Mutating a minibinder against Spirotrichea calmodulin

The target was calmodulin from Spirotrichea, possibly only part of the protein.

Target sequence: MARKNLTTYLFVDIDLQRAEVREIFELFDKNSSGRVSVSELGTIVRALGLNPTEAEVIEMIKKVDLQGIGSFGLKQLEDLVKEKEKENNPNAFKELVDALRVFDSDKDGLLSAEEFKHAMMTMGEKMQEYEIDEIVNDSDLVQNKQIKIETFAQLIMNRV

Starting binder: SLSEDVAILRALSEILREWEIKFEAEGEGEVDSRDVVIYDFLRMLAQRFAERIAAEEEEEEEQ

Predicted structure:
């Protein structure tokens, strides 16, 4: 686990937002059925601090109620809020690229595949060399024993 | 700078949380080994930036 003092602060902020989403959902789930009418979605998301237009609320309803039941659960609301937070963090790719530049001493946009492999083999994780080799031997990612930083960052963002 | 490193750590932490949610949804026996490698690498990066931030904060206090 990363050092808890600073990392804990960042995780606590995320956990507080999840708790707020749950509390608001439970307020509207008067019968504790686990479901809330889609007619309440606009009010709920505005209570959570979002400012959607009515057209955007209609799109949100489609996302939380794909089958057209007329209601949605807590999981669907949590997923919707997470998606909207992702849209409000436009610098995530840039920050990831900047993180990877720690290994780019030559500032040419490449990091050493050998340094990557060495770092992974020396971490406290019980990782097998062949698993690491799947990454460092990928010809689309690695060229001349170097990993293309922006390509790697894009792969990370796409697989999540 | 300190502010840049904090922004980077925040982004890494958010990415890590999304990957953890992905792993929970997939189940332990179905997780791609490449995703585990990527996740562990991101954890190492986040730890490295947390250490950099702590060092930068100590330097500012000494000035």
């Amino acid at each position: 686990m990363a050092r808890k003092n600073l990392t804990t602060y960042l995780f606590v902020d995320i956990d507080l937002q999840r708790a707020e989403v749950r509390e608001i959902f439970e307020l509207f789930d008067k019968n504790s059925s686990g479901r809330v009418s889609v007619s309440e979605l606009g009010t709920i998301v505005r209570a959570l601090g979002l400012n959607p237009t009515e057209a955007e609320v209609i799109e949100m309803i489609k996302k939380v109620d794909l089958q057209g039941i007329g209601s949605f659960g807590l999981k669907q609301l949590e997923d919707l809020v997470k998606e909207k937070e992702k849209e409000n963090n436009p610098n995530a790719f840039k920050e990831l690229v900047d993180a990877l530049r720690v290994f780019d001493s030559d500032k040419d946009g490449l990091l050493s595949a050998e340094e990557f492999k060495h770092a992974m083999m020396t971490m406290g994780e019980k990782m097998q060399e062949y698993e690491i080799d799947e990454i460092v031997n990928d010809s689309d990612l690695v060229q001349n024993k170097q990993i293309k930083i922006e390509t790697f960052a894009q792969l990370i963002m796409n697989r999540v | 700078s300190l502010s840049e490193d904090v922004a980077i750590l925040r982004a890494l932490s958010e990415i890590l949380r999304e990957w953890e949610i992905k792993f929970e949804a997939e189940g332990e026996g179905e997780v791609d080994s490449r995703d585990v490698v990527i996740y562990d690498f991101l954890r190492m990066l986040a730890q490295r930036f947390a250490e950099r931030i702590a060092a930068e904060e100590e330097e500012e206090e000494e000035q």

All structures and effects on binding described here are computed estimates, and none has been tested by experiment.

1. Once E to Q at position 14 and K to L at position 22 were introduced, the design was predicted to be a tighter binder. Both sit in the binder's first helix. Q14 kept the hydrogen bond to target N89 without the negative charge. K22 had rested on target V160, whereas L22 lay against R159, where a neutral side chain plausibly fits better than another positive one. The pose also shifted, and binder E26 replaced D32 as a salt-bridge partner of R159. Neither mutation could be credited alone, and the pair became the working design.

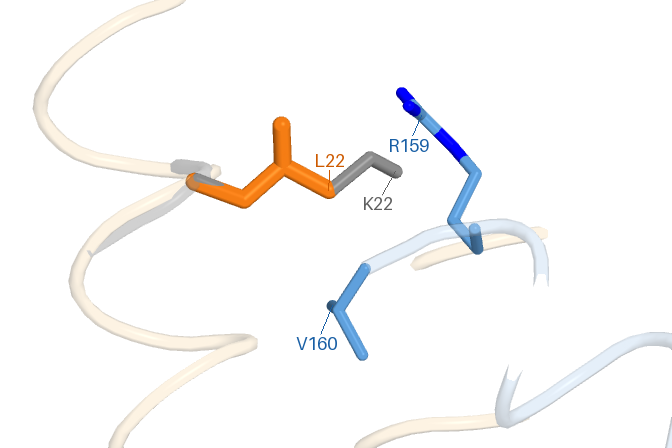
K to L at position 22 near target R159 and V160, with the old binder laid onto the new pose, the old side chain gray, the new one orange and target residues blue. Only one of the repeated predictions is pictured each time, with dashes for its possible hydrogen bonds; the text follows the consensus of the predictions, so the two can differ.

2. Binding with L to E at position 22 and D to Y at position 40 was predicted to hold. E22 only grazed target R159. In the second helix, Y40 kept the contact with target M127 and packed against E125, whose negative charge had been close to that of D40. A loss at one site may have offset relief at the other, though the pose moved too. The working design was unchanged.

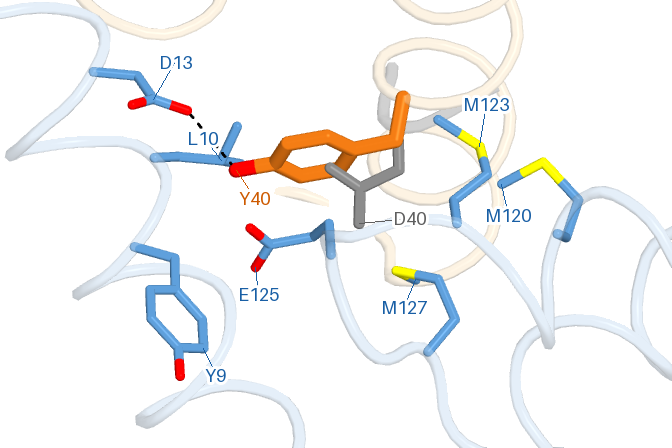
D to Y at position 40, with target M120, M123, E125 and M127.

3. Upon mutating I to L at position 8 and A to E at position 46, the modeled complex formed less readily. Binder I8 had packed against target D98 and A99, while L8 met E95 and D98 in a shifted pose. Position 46 had no stable target contact either way. Losing the nonpolar contact with A99 may have mattered, but the two effects were not separated. Both mutations were dropped.

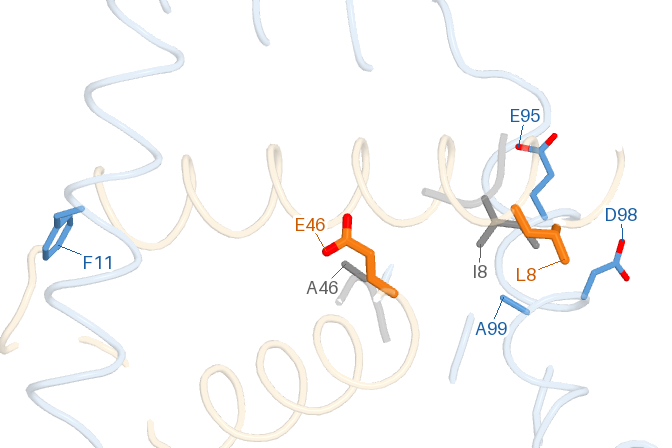
I to L at position 8 and A to E at position 46, with target F11, E95, D98 and A99.

4. Following I to A at position 8 and F to Q at position 41, the binder was expected to bind much less tightly. No reliable pose emerged, so only the old contacts offered clues. Binder F41 had filled a hydrophobic pocket of target L100, F103, F116, M120 and F152. Burying a polar amide there would probably be costly, and alanine also removed most of the side chain that had covered target D98 and A99. The mutant was discarded.

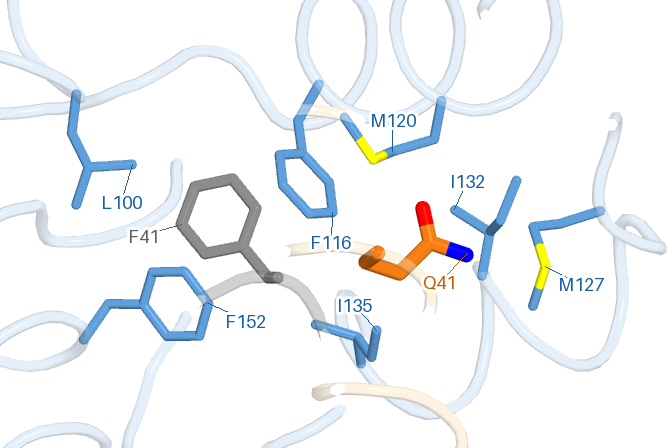
F to Q at position 41, with target L100, F116, M120 and F152.

5. Once D to A at position 40 and F to Y at position 41 were introduced, the predicted binding was neither tighter nor weaker. Y41 kept the pocket contacts except target F103, suggesting that another aromatic ring could serve here. A40 touched target M123 instead of M127 and removed the like charge beside E125, which could have masked a small cost from the tyrosine. Neither mutation was kept.

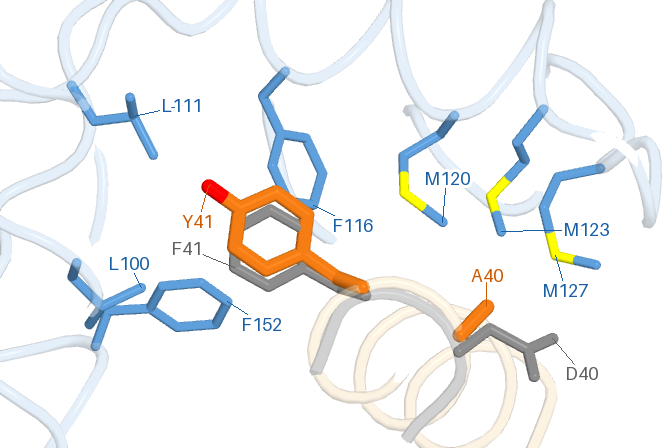
F to Y at position 41 and D to A at position 40, with target L100, F116, M120, M123 and F152.

6. Binding with R to M at position 10 and F to W at position 49 stayed about level in the model. Binder position 10 had no lasting target contact before or after. F49 had lain on target A99 and V102, and W49 gave up V102 while hydrogen bonding to the backbone of A99. That looked like an even trade, and the working design stood.

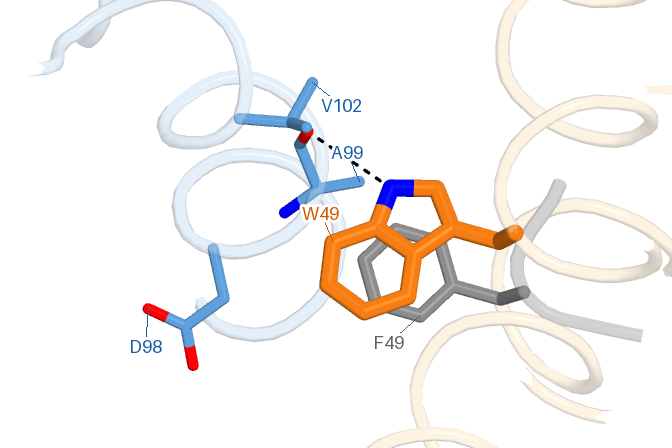
F to W at position 49, with target D98, A99 and V102.

7. Upon mutating W to Y at position 19 and D to R at position 40, the complex was predicted to form more readily. R40 turned the repulsion with target E125 into a salt bridge and still packed against M127. Y19 stayed on target R159 and V160 but lost the tryptophan's packing and backbone hydrogen bond at I156. The charge reversal was the more obvious explanation, although it was not tested alone. Both mutations entered the working design.

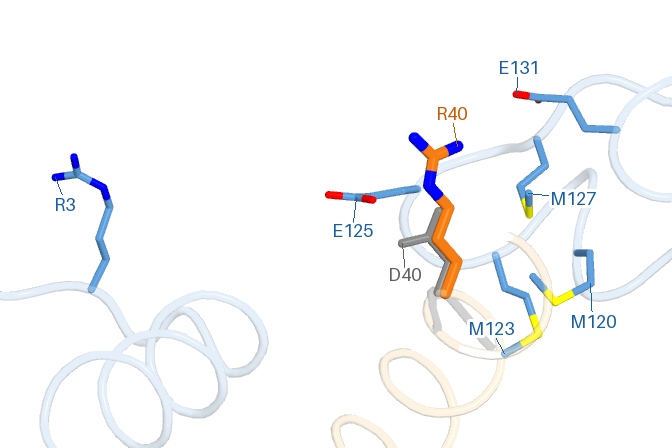
D to R at position 40, with target M123, E125, M127 and E131.

8. Following R to K at position 40 and E to S at position 58, the binder was expected to bind as tightly as the working design. K40 kept the packing on target M127 but not the salt bridge to E125, and position 58 made no persistent contact in either form. The bridge therefore seemed dispensable, at least with a long, positive side chain still present. The mutant was not adopted.

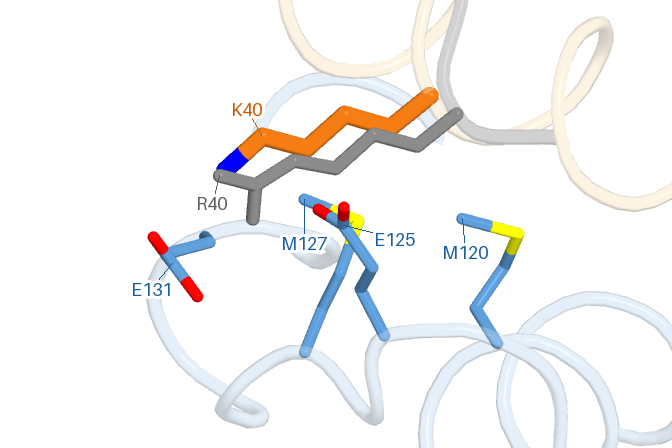
R to K at position 40, with target M120, E125, M127 and E131.

9. Once E to A at position 26 and A to V at position 50 were introduced, the modeled binder was neither stronger nor weaker. A26 lost the salt bridge to target R159, and V50 just brushed target L6, where alanine had made no stable contact. Salt bridges near solvent often contribute little because water competes for both partners, which may have applied here. Nothing was carried forward.

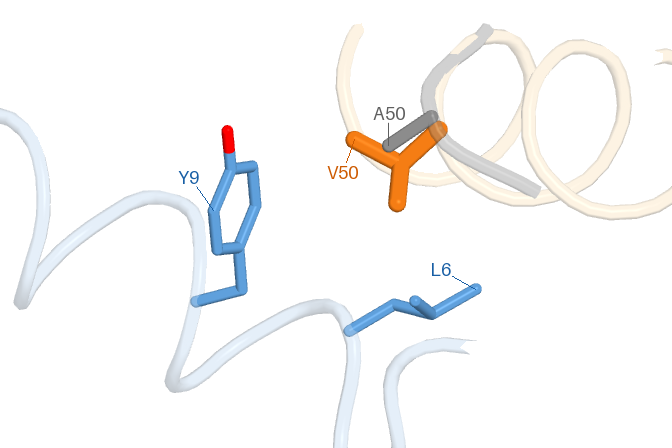
A to V at position 50, with target L6 and Y9.

10. Binding with I to R at position 21 and R to L at position 40 was predicted to improve. Binder I21 had packed against target K82, whereas R21 formed a salt bridge with E85. L40 gave up the bridge to target E125 but packed against M123, E125 and M127, and nearby binder M44 picked up target A119. Leucine is a natural partner for flexible, nonpolar methionines, so either the packing or the new charge pair could have helped. This mutant became the working design.

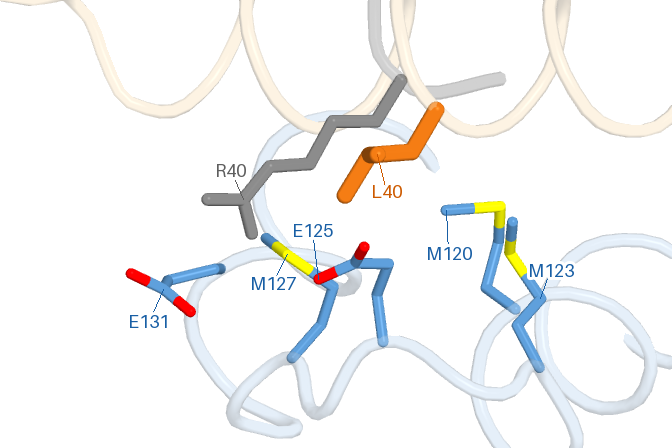
R to L at position 40, with target M120, M123, E125 and M127.

11. Upon mutating V to K at position 6 and V to A at position 36, the modeled complex formed as readily as before. Binder position 6 stayed clear of the target. A36 lost the valine's contact with target M127, perhaps cheaply because binder V37 and L40 also covered that methionine. The working design remained as it was.

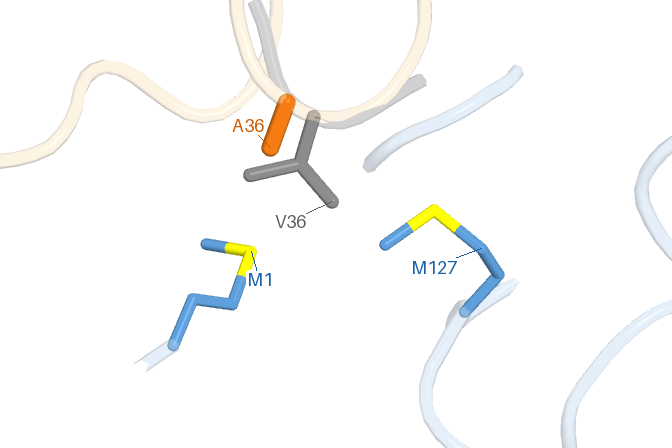
V to A at position 36, with target M1 and M127.

12. Following F to L at position 41 and A to L at position 54, the binder was predicted to bind less tightly. L41 still occupied the hydrophobic pocket but no longer reached target L100, and binder V37 lost target F116. L54 added contacts with target K4 and Y9 where alanine had none. The likeliest reading was that leucine underfilled a pocket suited to an aromatic ring, though position 54 could have contributed. Both were dropped.

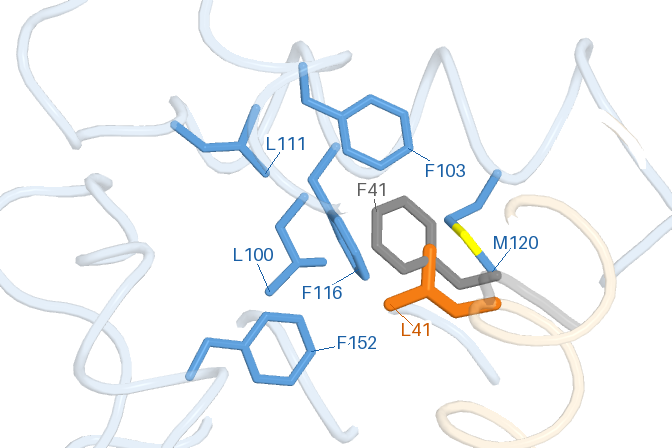
F to L at position 41, with target L100, F103, F116, M120 and F152.

13. Once R to M at position 43 and E to Q at position 62 were introduced, predicted binding became neither tighter nor weaker. M43 lost the arginine's salt bridge to target E125, and position 62 remained off the interface. Elsewhere, binder R21 gained a bridge to target D79 but also approached the positive K75 and K82. Again, a bridge to E125 appeared optional. The mutant was set aside.

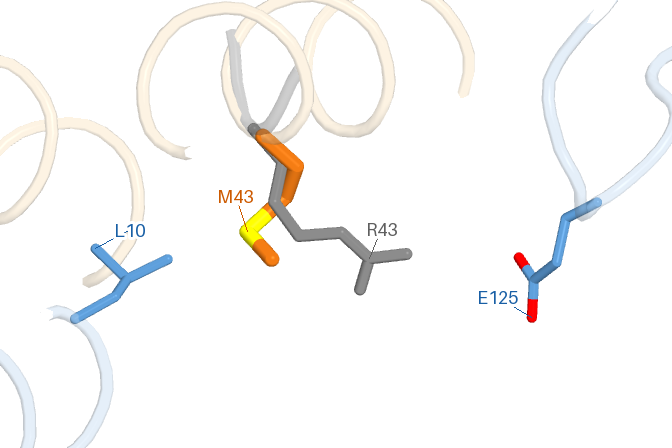
R to M at position 43, with target L10 and E125.

14. Binding with I to R at position 38 and E to P at position 58 worsened in the model. Binder I38 had nestled among target I135, F152 and I156, and R38 retained only F152. P58 lost a salt bridge to target R3, and binder Y19 and L22 came off target R159. A charge in that nonpolar patch probably hurt, but proline may also have disturbed the end of the second helix. Neither was kept.

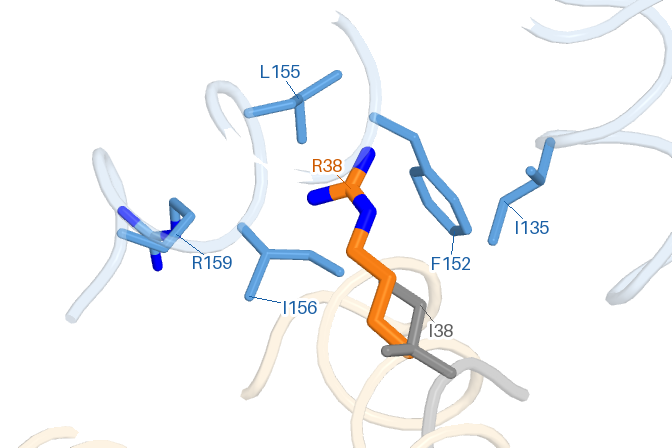
I to R at position 38, with target I135, F152, I156 and R159.

15. Upon mutating E to T at position 4 and E to Q at position 18, the complex was expected to form about as readily. Binder E4 had only skimmed target E95, and T4 made no regular contact. Binder Q18 stayed on target V160, losing both the attraction to K82 and the repulsion from E85. Those changes may have canceled. The working design stood.

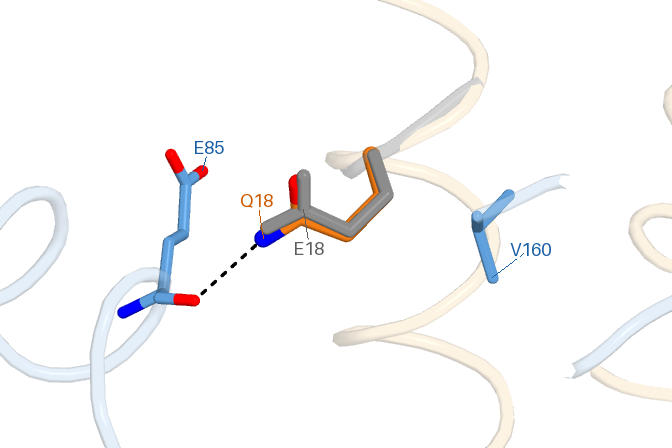
E to Q at position 18 near target E85 and V160, with the old binder laid onto the new pose.

16. Following A to K at position 11 and R to D at position 21, the binder was predicted to hold the target less tightly. K11 touched target A92 and E95, as alanine had. D21 exchanged the bridge to target E85 for one to target R18. Meanwhile, binder Q14 lost its hydrogen bond to target N89 and binder I15 lost target M157. The bulkier lysine or the reversed charge may have unsettled the first helix, and both were dropped.

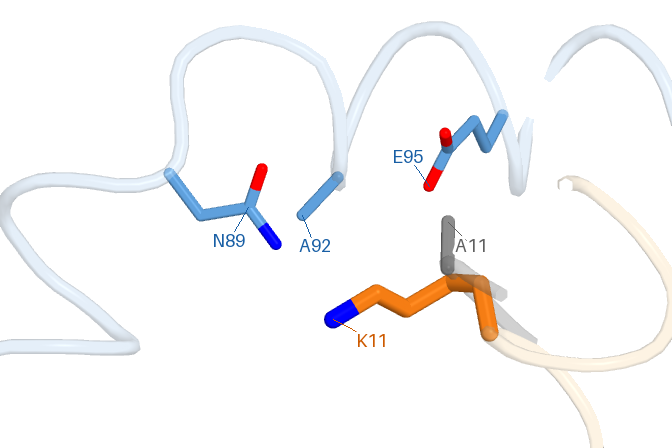
A to K at position 11, with target N89, A92 and E95.

17. Once A to G at position 54 and E to P at position 57 were introduced, the design was predicted to be neither a tighter nor a weaker binder. Position 54 had no stable contact either way, and P57 lost only a faint touch on target L6. Glycine and proline both tend to destabilize helices, so this end of the binder apparently mattered little to the interface. Neither was adopted.

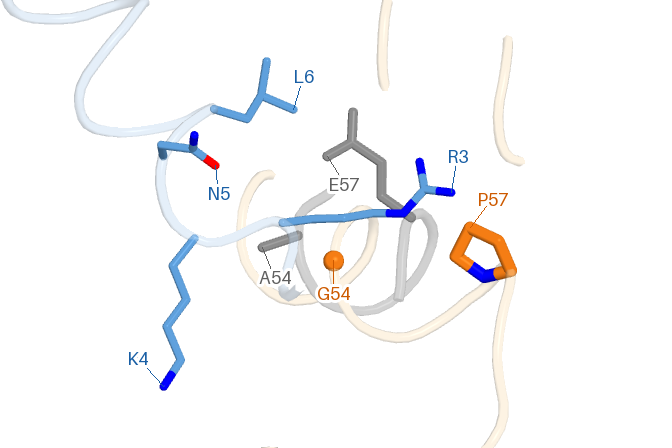
A to G at position 54 and E to P at position 57, with target R3, K4, N5 and L6.

18. Binding with L to I at position 40 and L to P at position 42 was predicted to worsen sharply. The mutant could not be placed on the target with confidence. Binder L40 had covered target M123, E125 and M127, and L42 had packed against I156. Proline lacks the backbone NH that a helix needs and here sat right beside binder F41, making it the main suspect, though isoleucine was not tested separately. The mutant was discarded.

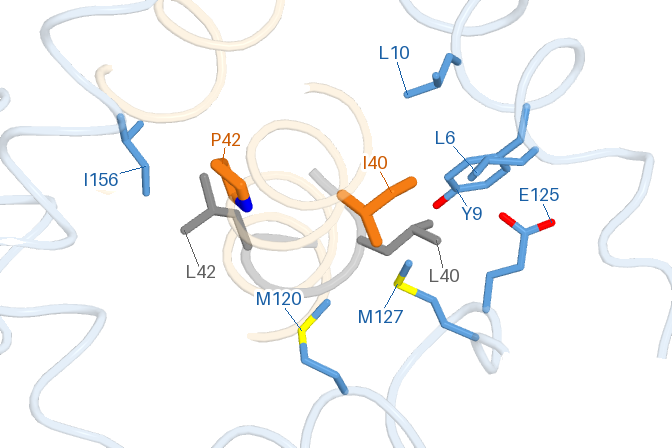
L to I at position 40 and L to P at position 42, with target M120, E125, M127 and I156.

19. Upon mutating E to D at position 24 and A to T at position 50, the modeled complex formed as readily as with the working design. The shorter D24 lost the packing and salt bridge with target R18, T50 lost the alanine's contact with target T7, and the pose shifted. The contacts did not explain why these losses cost so little. Neither mutation was kept.

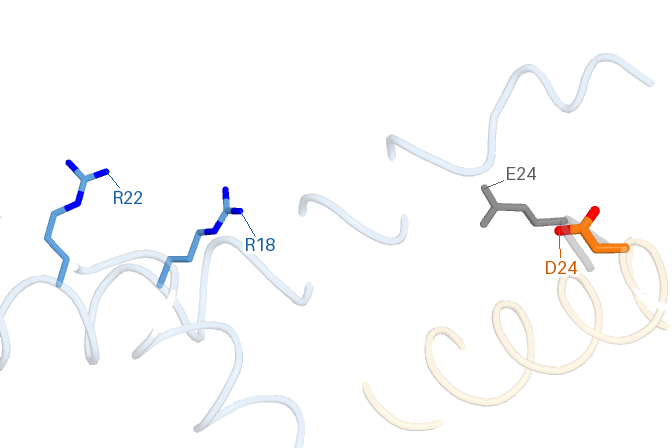
E to D at position 24, with target R18 and R22.

The best design overall was mutant 10, which had a confidently modeled interface and was predicted to bind far better than the starting binder. It carried E to Q at position 14, W to Y at position 19, I to R at position 21, K to L at position 22 and D to L at position 40.

Final binder: SLSEDVAILRALSQILREYERLFEAEGEGEVDSRDVVIYLFLRMLAQRFAERIAAEEEEEEEQ

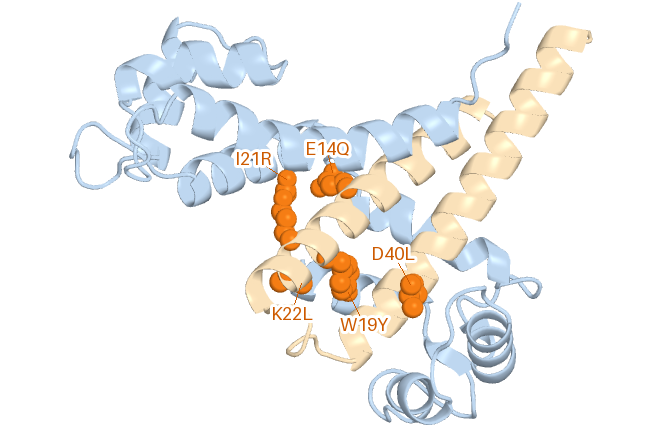
The whole final complex, with the target pale blue, the binder pale orange and the side chains that differ from the start as orange spheres.

For this target, the predictions favored a hydrophobic face on an unbroken second helix. Binder position 41 did best with an aromatic ring, F or Y, in the pocket of target L100, F103, F116, M120 and F152. Position 38 favored its nonpolar isoleucine against target I135, F152 and I156, and position 40 suited leucine beside the target's methionines, although several side chains were tolerated there. Binder V37, L42, M44, L45 and F49 completed this face.

On the first helix, the favored combination was isoleucine at 8, alanine at 11, glutamine at 14 by target N89, arginine at 21 by target E85, and Y19 and L22 against target R159. Because mutations came in pairs, each preference remained an inference. Peripheral salt bridges from binder positions 18, 24, 26 and 43 could be lost with little predicted effect. The predictions argued against a polar or smaller residue at 41, a charge at 38 and proline in the middle of the second helix.